The target is an ATPase from bacteria, and the sequence may cover only one of its domains.

Target: MATTSDTSVRREVVVNAPVERAFAVFTERFDTWWPRDFQIAERPAQVFVMEPRAGGRWYERAADGTECEWGEVLAWEPPSRLLLAWRISASWQYDPGLLTEVDVRFTDAGDGRTRVVLEHRGLEQYGAEAGRMTGTFGSDGGWSRVLAGYAAVVSR

Starting binder, a minibinder of 87 residues: GIRVVRAVIMAPLFRDSSGRARPPADLTVEIDKDSGRSRDEQVEDLIEQAIAQLRERGELTPDIDEALLRRNLRSFLAWVLDRAMAR

Folding the sequences together gives this model.
Amino acid sequence: MATTSDTSVRREVVVNAPVERAFAVFTERFDTWWPRDFQIAERPAQVFVMEPRAGGRWYERAADGTECEWGEVLAWEPPSRLLLAWRISASWQYDPGLLTEVDVRFTDAGDGRTRVVLEHRGLEQYGAEAGRMTGTFGSDGGWSRVLAGYAAVVSR
Amino acid sequence: GIRVVRAVIMAPLFRDSSGRARPPADLTVEIDKDSGRSRDEQVEDLIEQAIAQLRERGELTPDIDEALLRRNLRSFLAWVLDRAMAR
């Protein structure tokens, strides 16, 4: 499905796994597929974490225990839906007043496969930087790359 | 043949000594699909191209964590290479 706005990015993949596994790999195995260079903090991230519950945290942790918040889990509806707050500003800092949403939906695609649709919404919250941020997340190196890495792990 | 690839990163490559993240850089790297070198050798070449490019632009200050920068570049440029080698 093509996007119709400069304030959202929508991407999808079809993976060779049933919905329960597709959801579990996306969430419980988050650290195994998130690109290493997609860290936010200055210190090398040791682990990327998504806590498995509504109200849970979404963040990175360095070897010395220092954490950098990314946002939180807004909705946790296994196996079909995950909604995340992405609160990283255009200057690549955590801003608790910033709300953009990453909505991930998992639907049965038949034959043991799952359609995974990711939509990053609310990008107008970036104000003057909204066009640049939408372009960044929508680039080949943005969500498309992230989902390709996820799909590769799911298919193992 | 040599292929020129322009790439944009979703997250910061590094921060300066004040903690300010640098905006994602537009990197332009040259990939020789017929080089005969290993994947790892090609990735290292792309890293050096990127660093030379950043240095030429004045974007590398002495206080940058070069090990972190190289780690992030390796992760990103390996992906760039793999995409360029695929059809």
């Amino acid at each position: 499905m093509a996007t119709t706005s400069d304030t959202s990015v929508r991407r999808e993949v079809v993976v060779n796994a049933p919905v329960e596994r597709a959801f579990a790999v996306f969430t419980e195995r988050f650290d195994t597929w998130w690109p290493r260079d997609f860290q936010i903090a200055e210190r090398p991230a040791q682990v990327f974490v998504m806590e498995p519950r509504a109200g849970g945290r979404w963040y990175e942790r360095a070897a010395d225990g220092t954490e950098c918040e990314w946002g939180e889990v807004l909705a946790w509806e296994p196996p079909s839906r995950l909604l995340l707050a992405w609160r990283i500003s255009a200057s690549w800092q955590y801003d608790p007043g910033l709300l953009t949403e990453v909505d991930v939906r998992f639907t049965d695609a038949g034959d043991g496969r799952t359609r995974v649709v990711l939509e990053h919404r609310g990008l107008e919250q970036y104000g003057a930087e909204a066009g640049r941020m939408t372009g960044t997340f929508g680039s080949d190196g943005g969500w498309s790359r992230v989902l390709a890495g996820y799909a590769a792990v799911v298919s193992r | 043949g040599i292929r020129v690839v322009r790439a944009v990163i979703m997250a910061p490559l590094f921060r300066d000594s004040s903690g300010r993240a640098r905006p994602p850089a537009d990197l332009t790297v040259e990939i020789d699909k017929d080089s005969g070198r290993s994947r790892d050798e090609q990735v290292e070449d792309l890293i050096e191209q990127a660093i030379a490019q950043l240095r030429e632009r004045g974007e590398l200050t002495p206080d940058i964590d070069e090990a972190l920068l190289r780690r992030n570049l390796r992760s990103f440029l390996a992906w760039v290479l793999d995409r360029a080698m695929a059809r």

Every structure and every binding effect described here is a computed estimate, not a measurement, and would need confirmation at the bench.

In step 1 the starting design served as the working design, and two changes were made on the binder's second helix: F to W at position 76 and R to A at position 83. F76 only grazed the target's D37 and R145, while R83 packed on D140 and formed a salt bridge with it. The predicted effect of the pair on binding was negative, so the starting design was kept. The model gave no reliable placement for the variant. Alanine cannot form the salt bridge, but with two changes made together the cause stayed open.

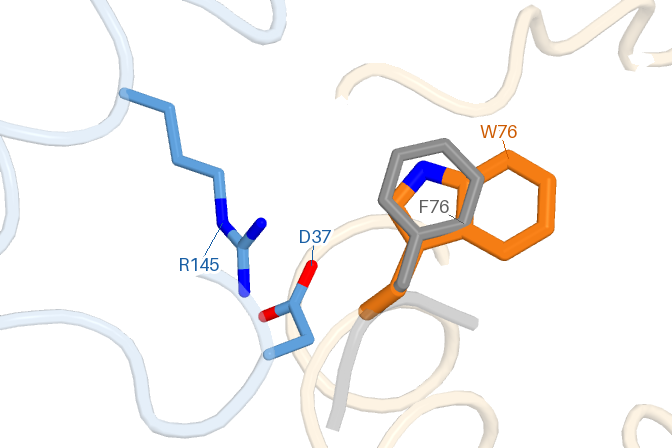
F to W at position 76 of the binder, old side chain gray and new one orange, with the target's D37 and R145 in blue. Only one of the repeated predictions is pictured each time, with dashes for its possible hydrogen bonds; the text follows the consensus of the predictions, so the two can differ.

Step 2 made three changes on the same helix: L to I at position 68, R to K at position 71 and R to Y at position 83. L68 packed on the target's E42 and P44. R71 packed on P44 and its side chain hydrogen-bonded to the backbone of A45. R83 held D140 as before. With these changes in place, the working design was predicted to remain the better binder by a large margin, and it stayed. No dependable pose came back, so the contacts cannot say which change did the harm.

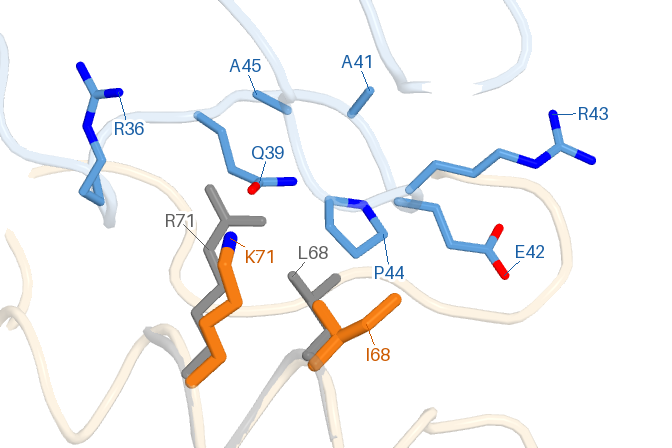
R to K at position 71 and L to I at position 68, laid onto the earlier design's pose, near the target's R36, Q39, A41, E42, R43, P44 and A45.

Step 3 changed A to K at position 11, I to V at position 47 and R to Q at position 87. A11, in a loop near the start of the binder, packed on the target's F38; the other two had no steady contact with the target. One would expect this variant to bind more tightly than the working design, and it became the new one. K11 packed on F38 and W92, and its side chain hydrogen-bonded to the backbone of Q39. The likely reason is reach: lysine has a long greasy stem and a polar end, where alanine has neither. R15 gained a hydrogen bond to the backbone of S91, though M10 lost its packing on F38, F137 and G142.

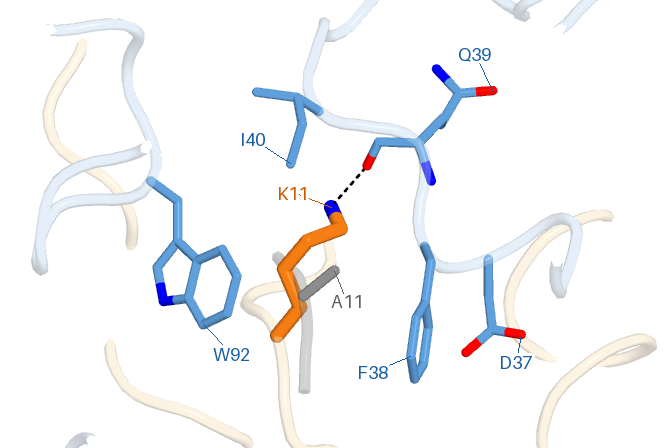
A to K at position 11 of the binder, with the target's D37, F38, Q39, I40 and W92.

Step 4 made three loop changes: M to H at position 10, R to N at position 15 and A to N at position 21. M10 packed on the target's T136 and G141. R15 packed on E42 and Q93, formed a salt bridge with E42, and hydrogen-bonded through its side chain to the backbone of S91 and W92. A21 only brushed S91. Introducing the three together gave a steep predicted decline in binding, and the working design was kept. The variant had no trustworthy pose. Asparagine is short and uncharged, so it could not keep the salt bridge, but nothing here separates its effect from the other two.

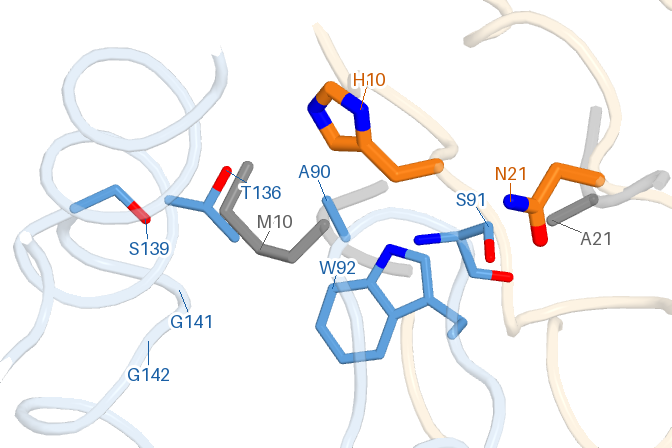
M to H at position 10 and A to N at position 21, laid onto the earlier design's pose, near the target's A90, S91, W92, T136, S139, G141 and G142.

Step 5 took one of those positions alone: M to Q at position 10, where methionine packed on T136 and G141. Predicted affinity roughly matched that of the working design, which was kept. Q10 still packed on T136 but left G141, while K11 gained a hydrogen bond to the backbone of D37. Glutamine is about as long as methionine, which may be why so little changed.

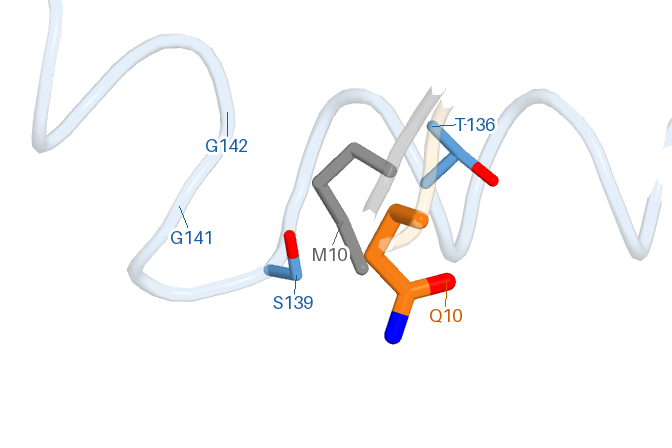
M to Q at position 10 of the binder, with the target's T136, S139, G141 and G142.

Step 6 returned to the second helix with N to G at position 72, F to I at position 76 and R to H at position 83. N72 packed on the target's D37, F76 lightly touched D37 and R145, and R83 kept its salt bridge with D140. The predicted effect on binding was strongly negative, and the working design stayed. Again the model could not settle on a pose. Glycine has no side chain to pack with and tends to loosen a helix, a plausible part of the trouble, but the three changes were not separated.

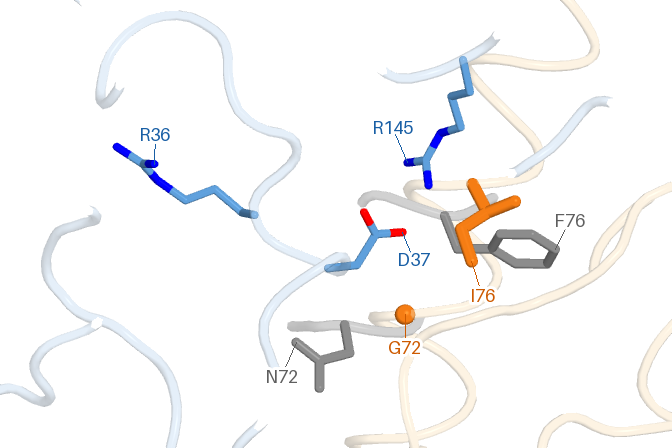
F to I at position 76 and N to G at position 72, with the target's R36, D37 and R145.

Step 7 changed S to M at position 75 and W to F at position 79. S75 packed on R36 and D37. Its side chain hydrogen-bonded to D37, including that residue's backbone, and its own backbone hydrogen-bonded to R145. W79 packed on D140, G141 and R145. If the pair went ahead, the working design was predicted to be much the better binder, so it was kept. No reliable pose was found. Methionine's side chain cannot replace serine's hydrogen bonds, which may have contributed, though the tryptophan had changed as well.

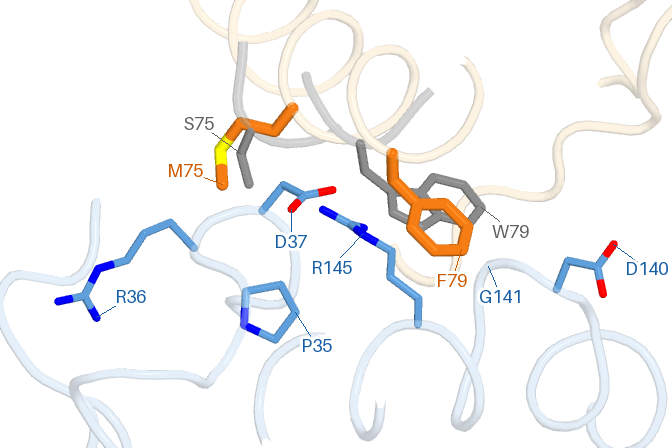
S to M at position 75 and W to F at position 79, with the target's P35, R36, D37, D140, G141 and R145.

Step 8 combined M to Q at position 10 with R to E at position 15. M10 packed on T136 and G141; R15 had its salt bridge with E42 and its hydrogen bonds to the backbone of S91 and W92. One would expect this variant to bind far more weakly than the working design, which was kept. The pose was not dependable. Since the glutamine alone had been roughly neutral, suspicion falls on the glutamate, which would set a negative charge near the target's own E42.

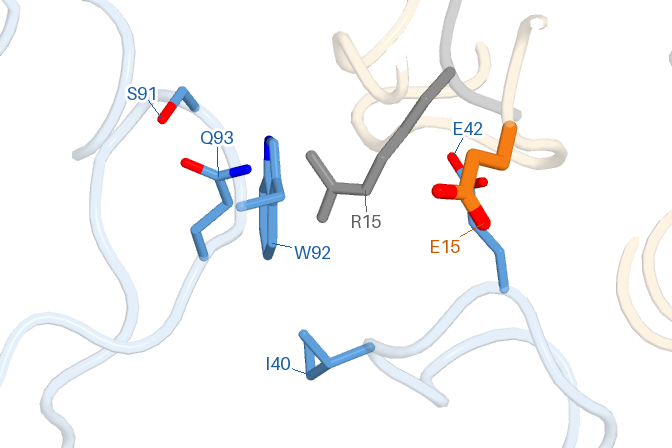
R to E at position 15, laid onto the earlier design's pose, near the target's I40, E42, S91, W92 and Q93.

Step 9 changed F to R at position 14, a loop residue that just touched the target's E42. The change brought no clear shift in predicted binding, and the working design was kept. R14 also only touched E42, without a salt bridge. Nearby, M10 gained packing on F38, while K11 lost its own packing there and gained a hydrogen bond to the backbone of I40. A side chain at the margin probably has little to give or lose.

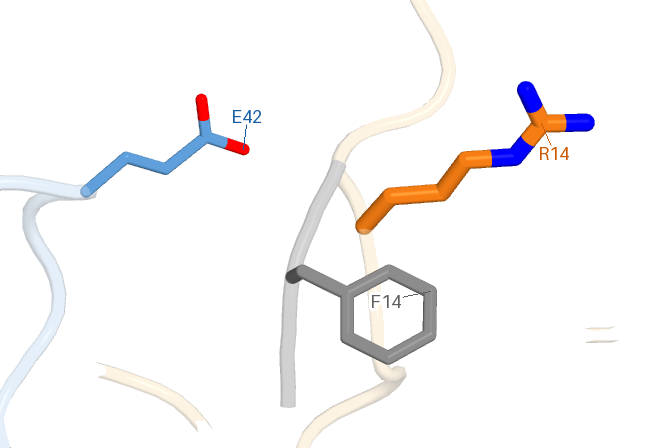
F to R at position 14 of the binder, with the target's E42.

Step 10 changed R to A at position 15, removing the side chain that bridged to E42 and hydrogen-bonded to the backbone of S91 and W92. Predicted affinity about matched that of the working design, which was kept. A15 hardly reached E42. M10 gained packing on F38, and K11 exchanged F38 for I40. In this setting, then, losing the arginine seemed tolerable, which makes the glutamate's negative charge a likelier culprit in step 8 than the arginine's absence.

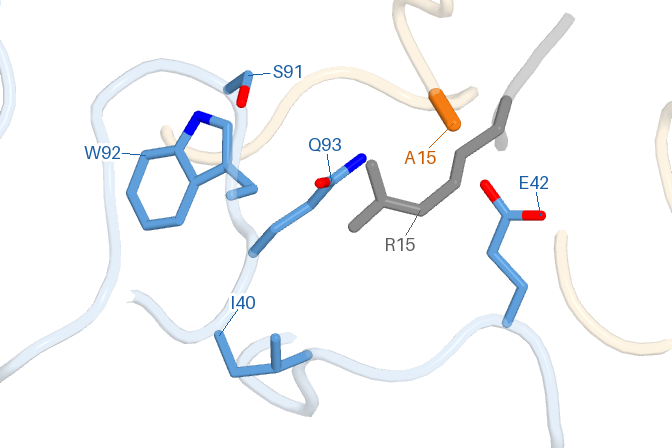
R to A at position 15 of the binder, with the target's I40, E42, S91, W92 and Q93.

Step 11 changed A to E at position 67 and R to Y at position 71, both on the second helix. A67 had no steady contact. R71 hydrogen-bonded through its side chain to Q39 and to the backbone of A45. The predicted effect on binding was positive, and the variant became the working design. Y71 packed on R36, Q39 and P44 and kept the hydrogen bond to A45's backbone; E67 still made no steady contact. Tyrosine offers a broad ring as well as a polar group, which probably suits this patch, though the two changes were not tested apart. N72 also gained a hydrogen bond to Q39.

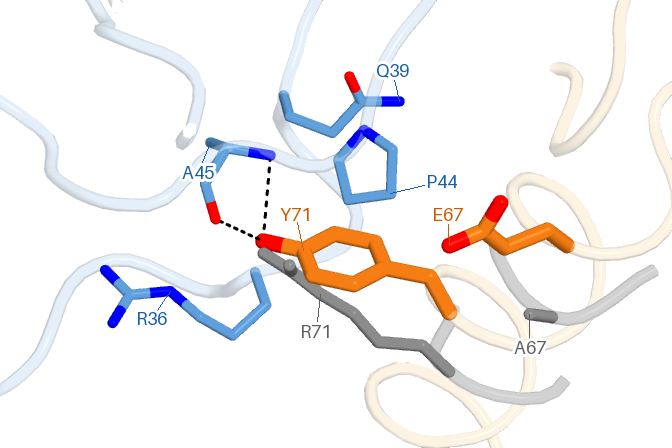
R to Y at position 71 and A to E at position 67, with the target's R36, Q39, P44 and A45.

Step 12 changed I to P at position 9, in the loop just before M10, where isoleucine had no steady contact with the target. With this change, the working design was predicted to be outperformed by a wide margin, and the variant replaced it. P9 did not touch the target either, so the contacts don't explain the gain. Proline is rigid, and it may have helped hold the loop in a binding shape.

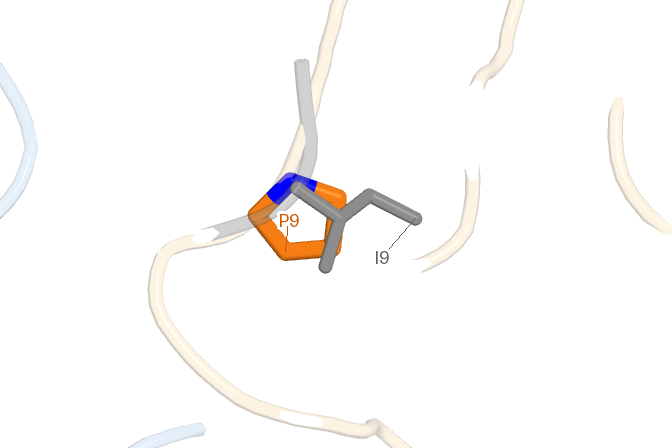
I to P at position 9 of the binder, with no target residue close enough to be drawn.

Step 13 changed R to Q at position 15. In the new working design, R15 packed on E42, formed a salt bridge with it and hydrogen-bonded to the backbone of W92. One would expect the variant to bind more weakly, and the working design was kept. Q15 scarcely touched E42. Glutamine is uncharged and cannot form the salt bridge, a likely reason, although alanine had been tolerated here in an earlier working design.

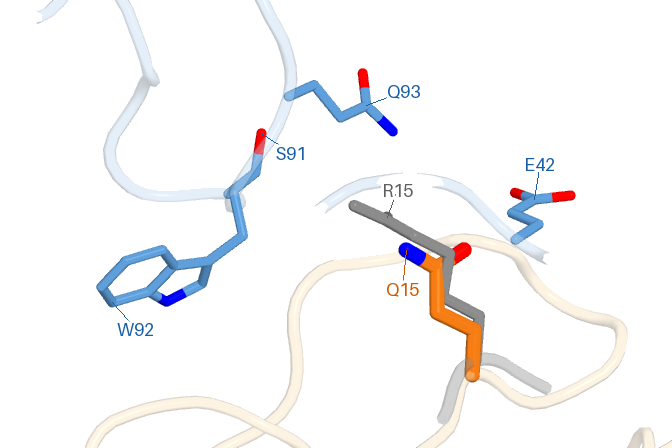
R to Q at position 15 of the binder, with the target's E42, S91, W92 and Q93.

Step 14 paired R to E at position 15 with Y to M at position 71. R15 had the contacts just described; Y71 packed on R36, Q39, P44 and A45 and hydrogen-bonded to A45's backbone. Introducing both gave a large predicted decline, and the working design stayed. E15 sat against E42, like charge beside like charge, which probably hurt. M71 kept only P44, and N72 lost its contacts with Q39. The two changes were not separated.

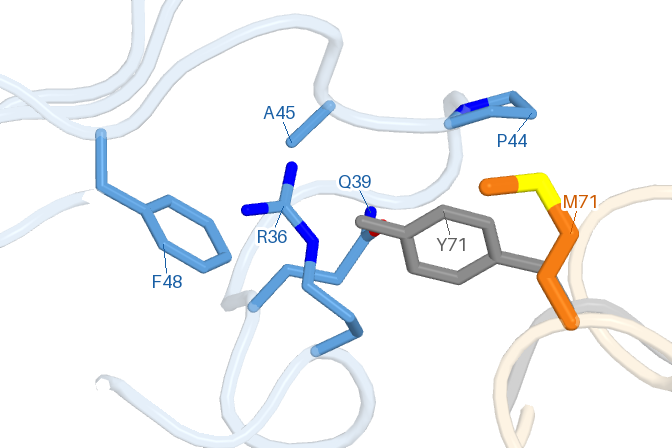
Y to M at position 71 of the binder, with the target's R36, Q39, P44, A45 and F48.

Step 15 changed K to L at position 11. K11 packed on F38 and W92, and its side chain hydrogen-bonded to the backbone of D37 and Q39. Predicted affinity decreased relative to the working design, which was kept. L11 still packed on F38 and W92 but lost both hydrogen bonds, as a purely greasy side chain must. That loss is the likely reason, though N72's hydrogen bond to Q39 went too.

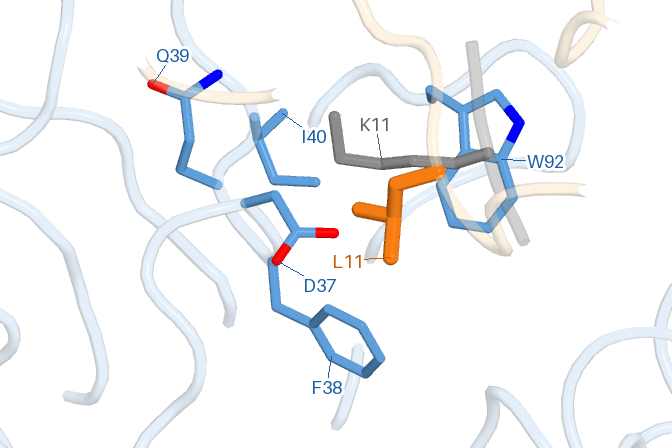
K to L at position 11 of the binder, with the target's D37, F38, Q39, I40 and W92.

Step 16 changed R to K at position 15 and W to F at position 79. R15 held E42 and the backbone of W92; W79 packed on D140, G141 and R145. The predicted effect on binding was strongly negative, and the working design was kept. K15 preserved the salt bridge with E42 but not the hydrogen bond to W92. F79, a smaller ring, no longer packed on D140, and N72 lost its contacts with Q39. Either change could be responsible.

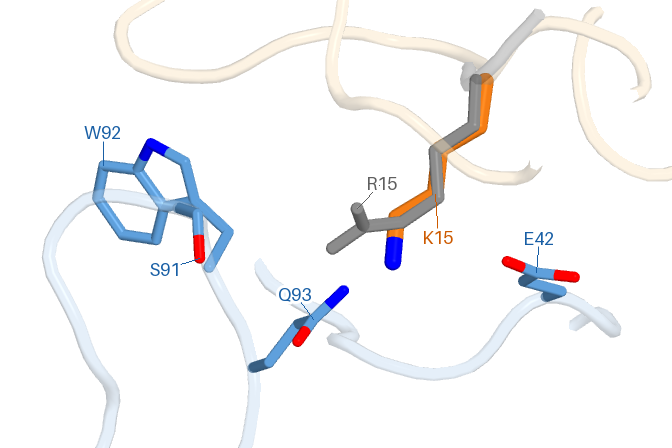
R to K at position 15 of the binder, with the target's E42, S91, W92 and Q93.

Step 17 changed L to A at position 13 and E to D at position 67. L13 lightly touched D37, and E67 now packed on P44. With both in place, the working design was predicted to be by far the better binder, and it stayed. Neither new residue kept a steady contact, presumably because both side chains are shorter. Y71 also lost A45, and N72 lost Q39. Such modest direct losses don't fully explain so large a drop.

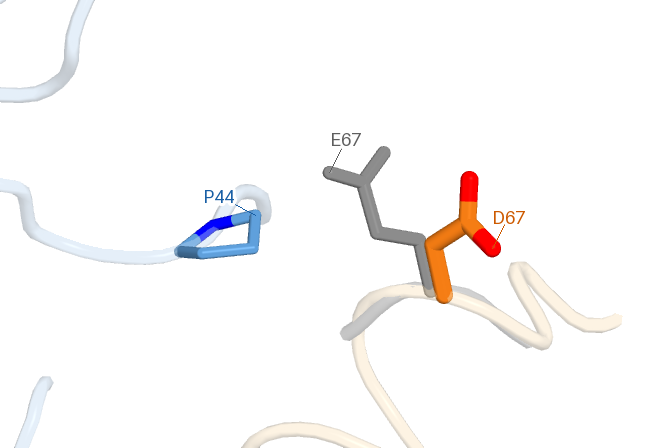
E to D at position 67 of the binder, with the target's P44.

Step 18 changed R to S at position 83, where arginine formed a salt bridge with D140. One would expect the variant to bind about as tightly as the working design, which was kept. S83 had no steady contact with the target. The salt bridge therefore seems to add little here, perhaps because it lies at the edge of the interface.

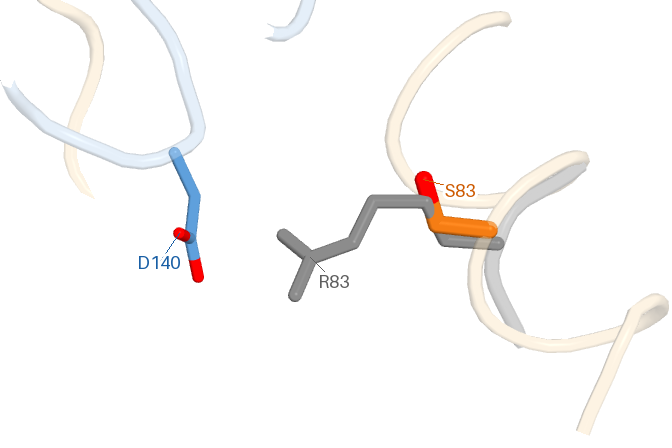
R to S at position 83 of the binder, with the target's D140.

The best design overall was the one reached at step 12. It carries I9P, A11K, I47V, A67E, R71Y and R87Q, and is predicted to bind far better than the start.

Final binder: GIRVVRAVPMKPLFRDSSGRARPPADLTVEIDKDSGRSRDEQVEDLVEQAIAQLRERGELTPDIDEELLRYNLRSFLAWVLDRAMAQ

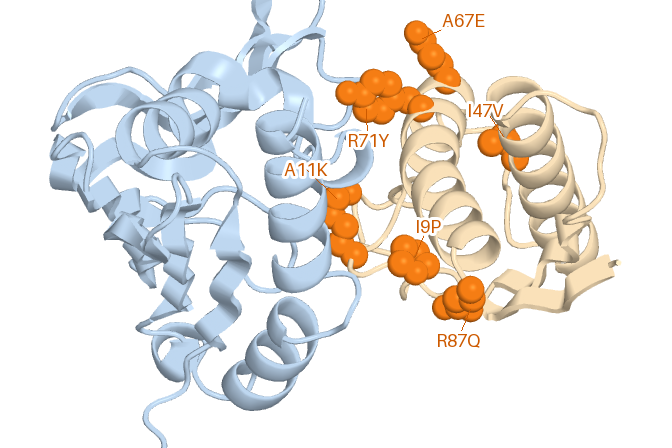
The whole final complex, target pale blue and binder pale orange, with the side chains that differ from the start as orange spheres.

What the predictions favor for this target is a binder that presents two surfaces: the loop from position 10 to 15 and one face of the second helix, from 67 to 83. At position 11 they favor a long side chain with a polar, positively charged end, able to pack on F38 and W92 while hydrogen-bonding to the backbone of D37 and Q39. Leucine kept the packing alone and fared worse. At position 15, beside E42, a positive charge is the safest choice. Neutral replacements gave mixed results, and glutamate appeared only in variants predicted to be far weaker, so an acid there is best avoided.

On the helix, position 71 seems to want a broad aromatic ring with a polar group, to cover R36, Q39 and P44 and reach the backbone of A45, though tyrosine arrived together with E67. Serine at 75 and tryptophan at 79 look worth keeping, the first small and hydrogen-bonding, the second large and flat against D140, G141 and R145. Their replacements did badly, but never alone. The same doubt covers L68, N72 and F76. Positions 10 and 14 each tolerated a single swap, and the salt bridge from position 83 appears dispensable. Finally, proline at position 9 is a reminder that a residue touching nothing on the target can still matter, perhaps by shaping the loop that does.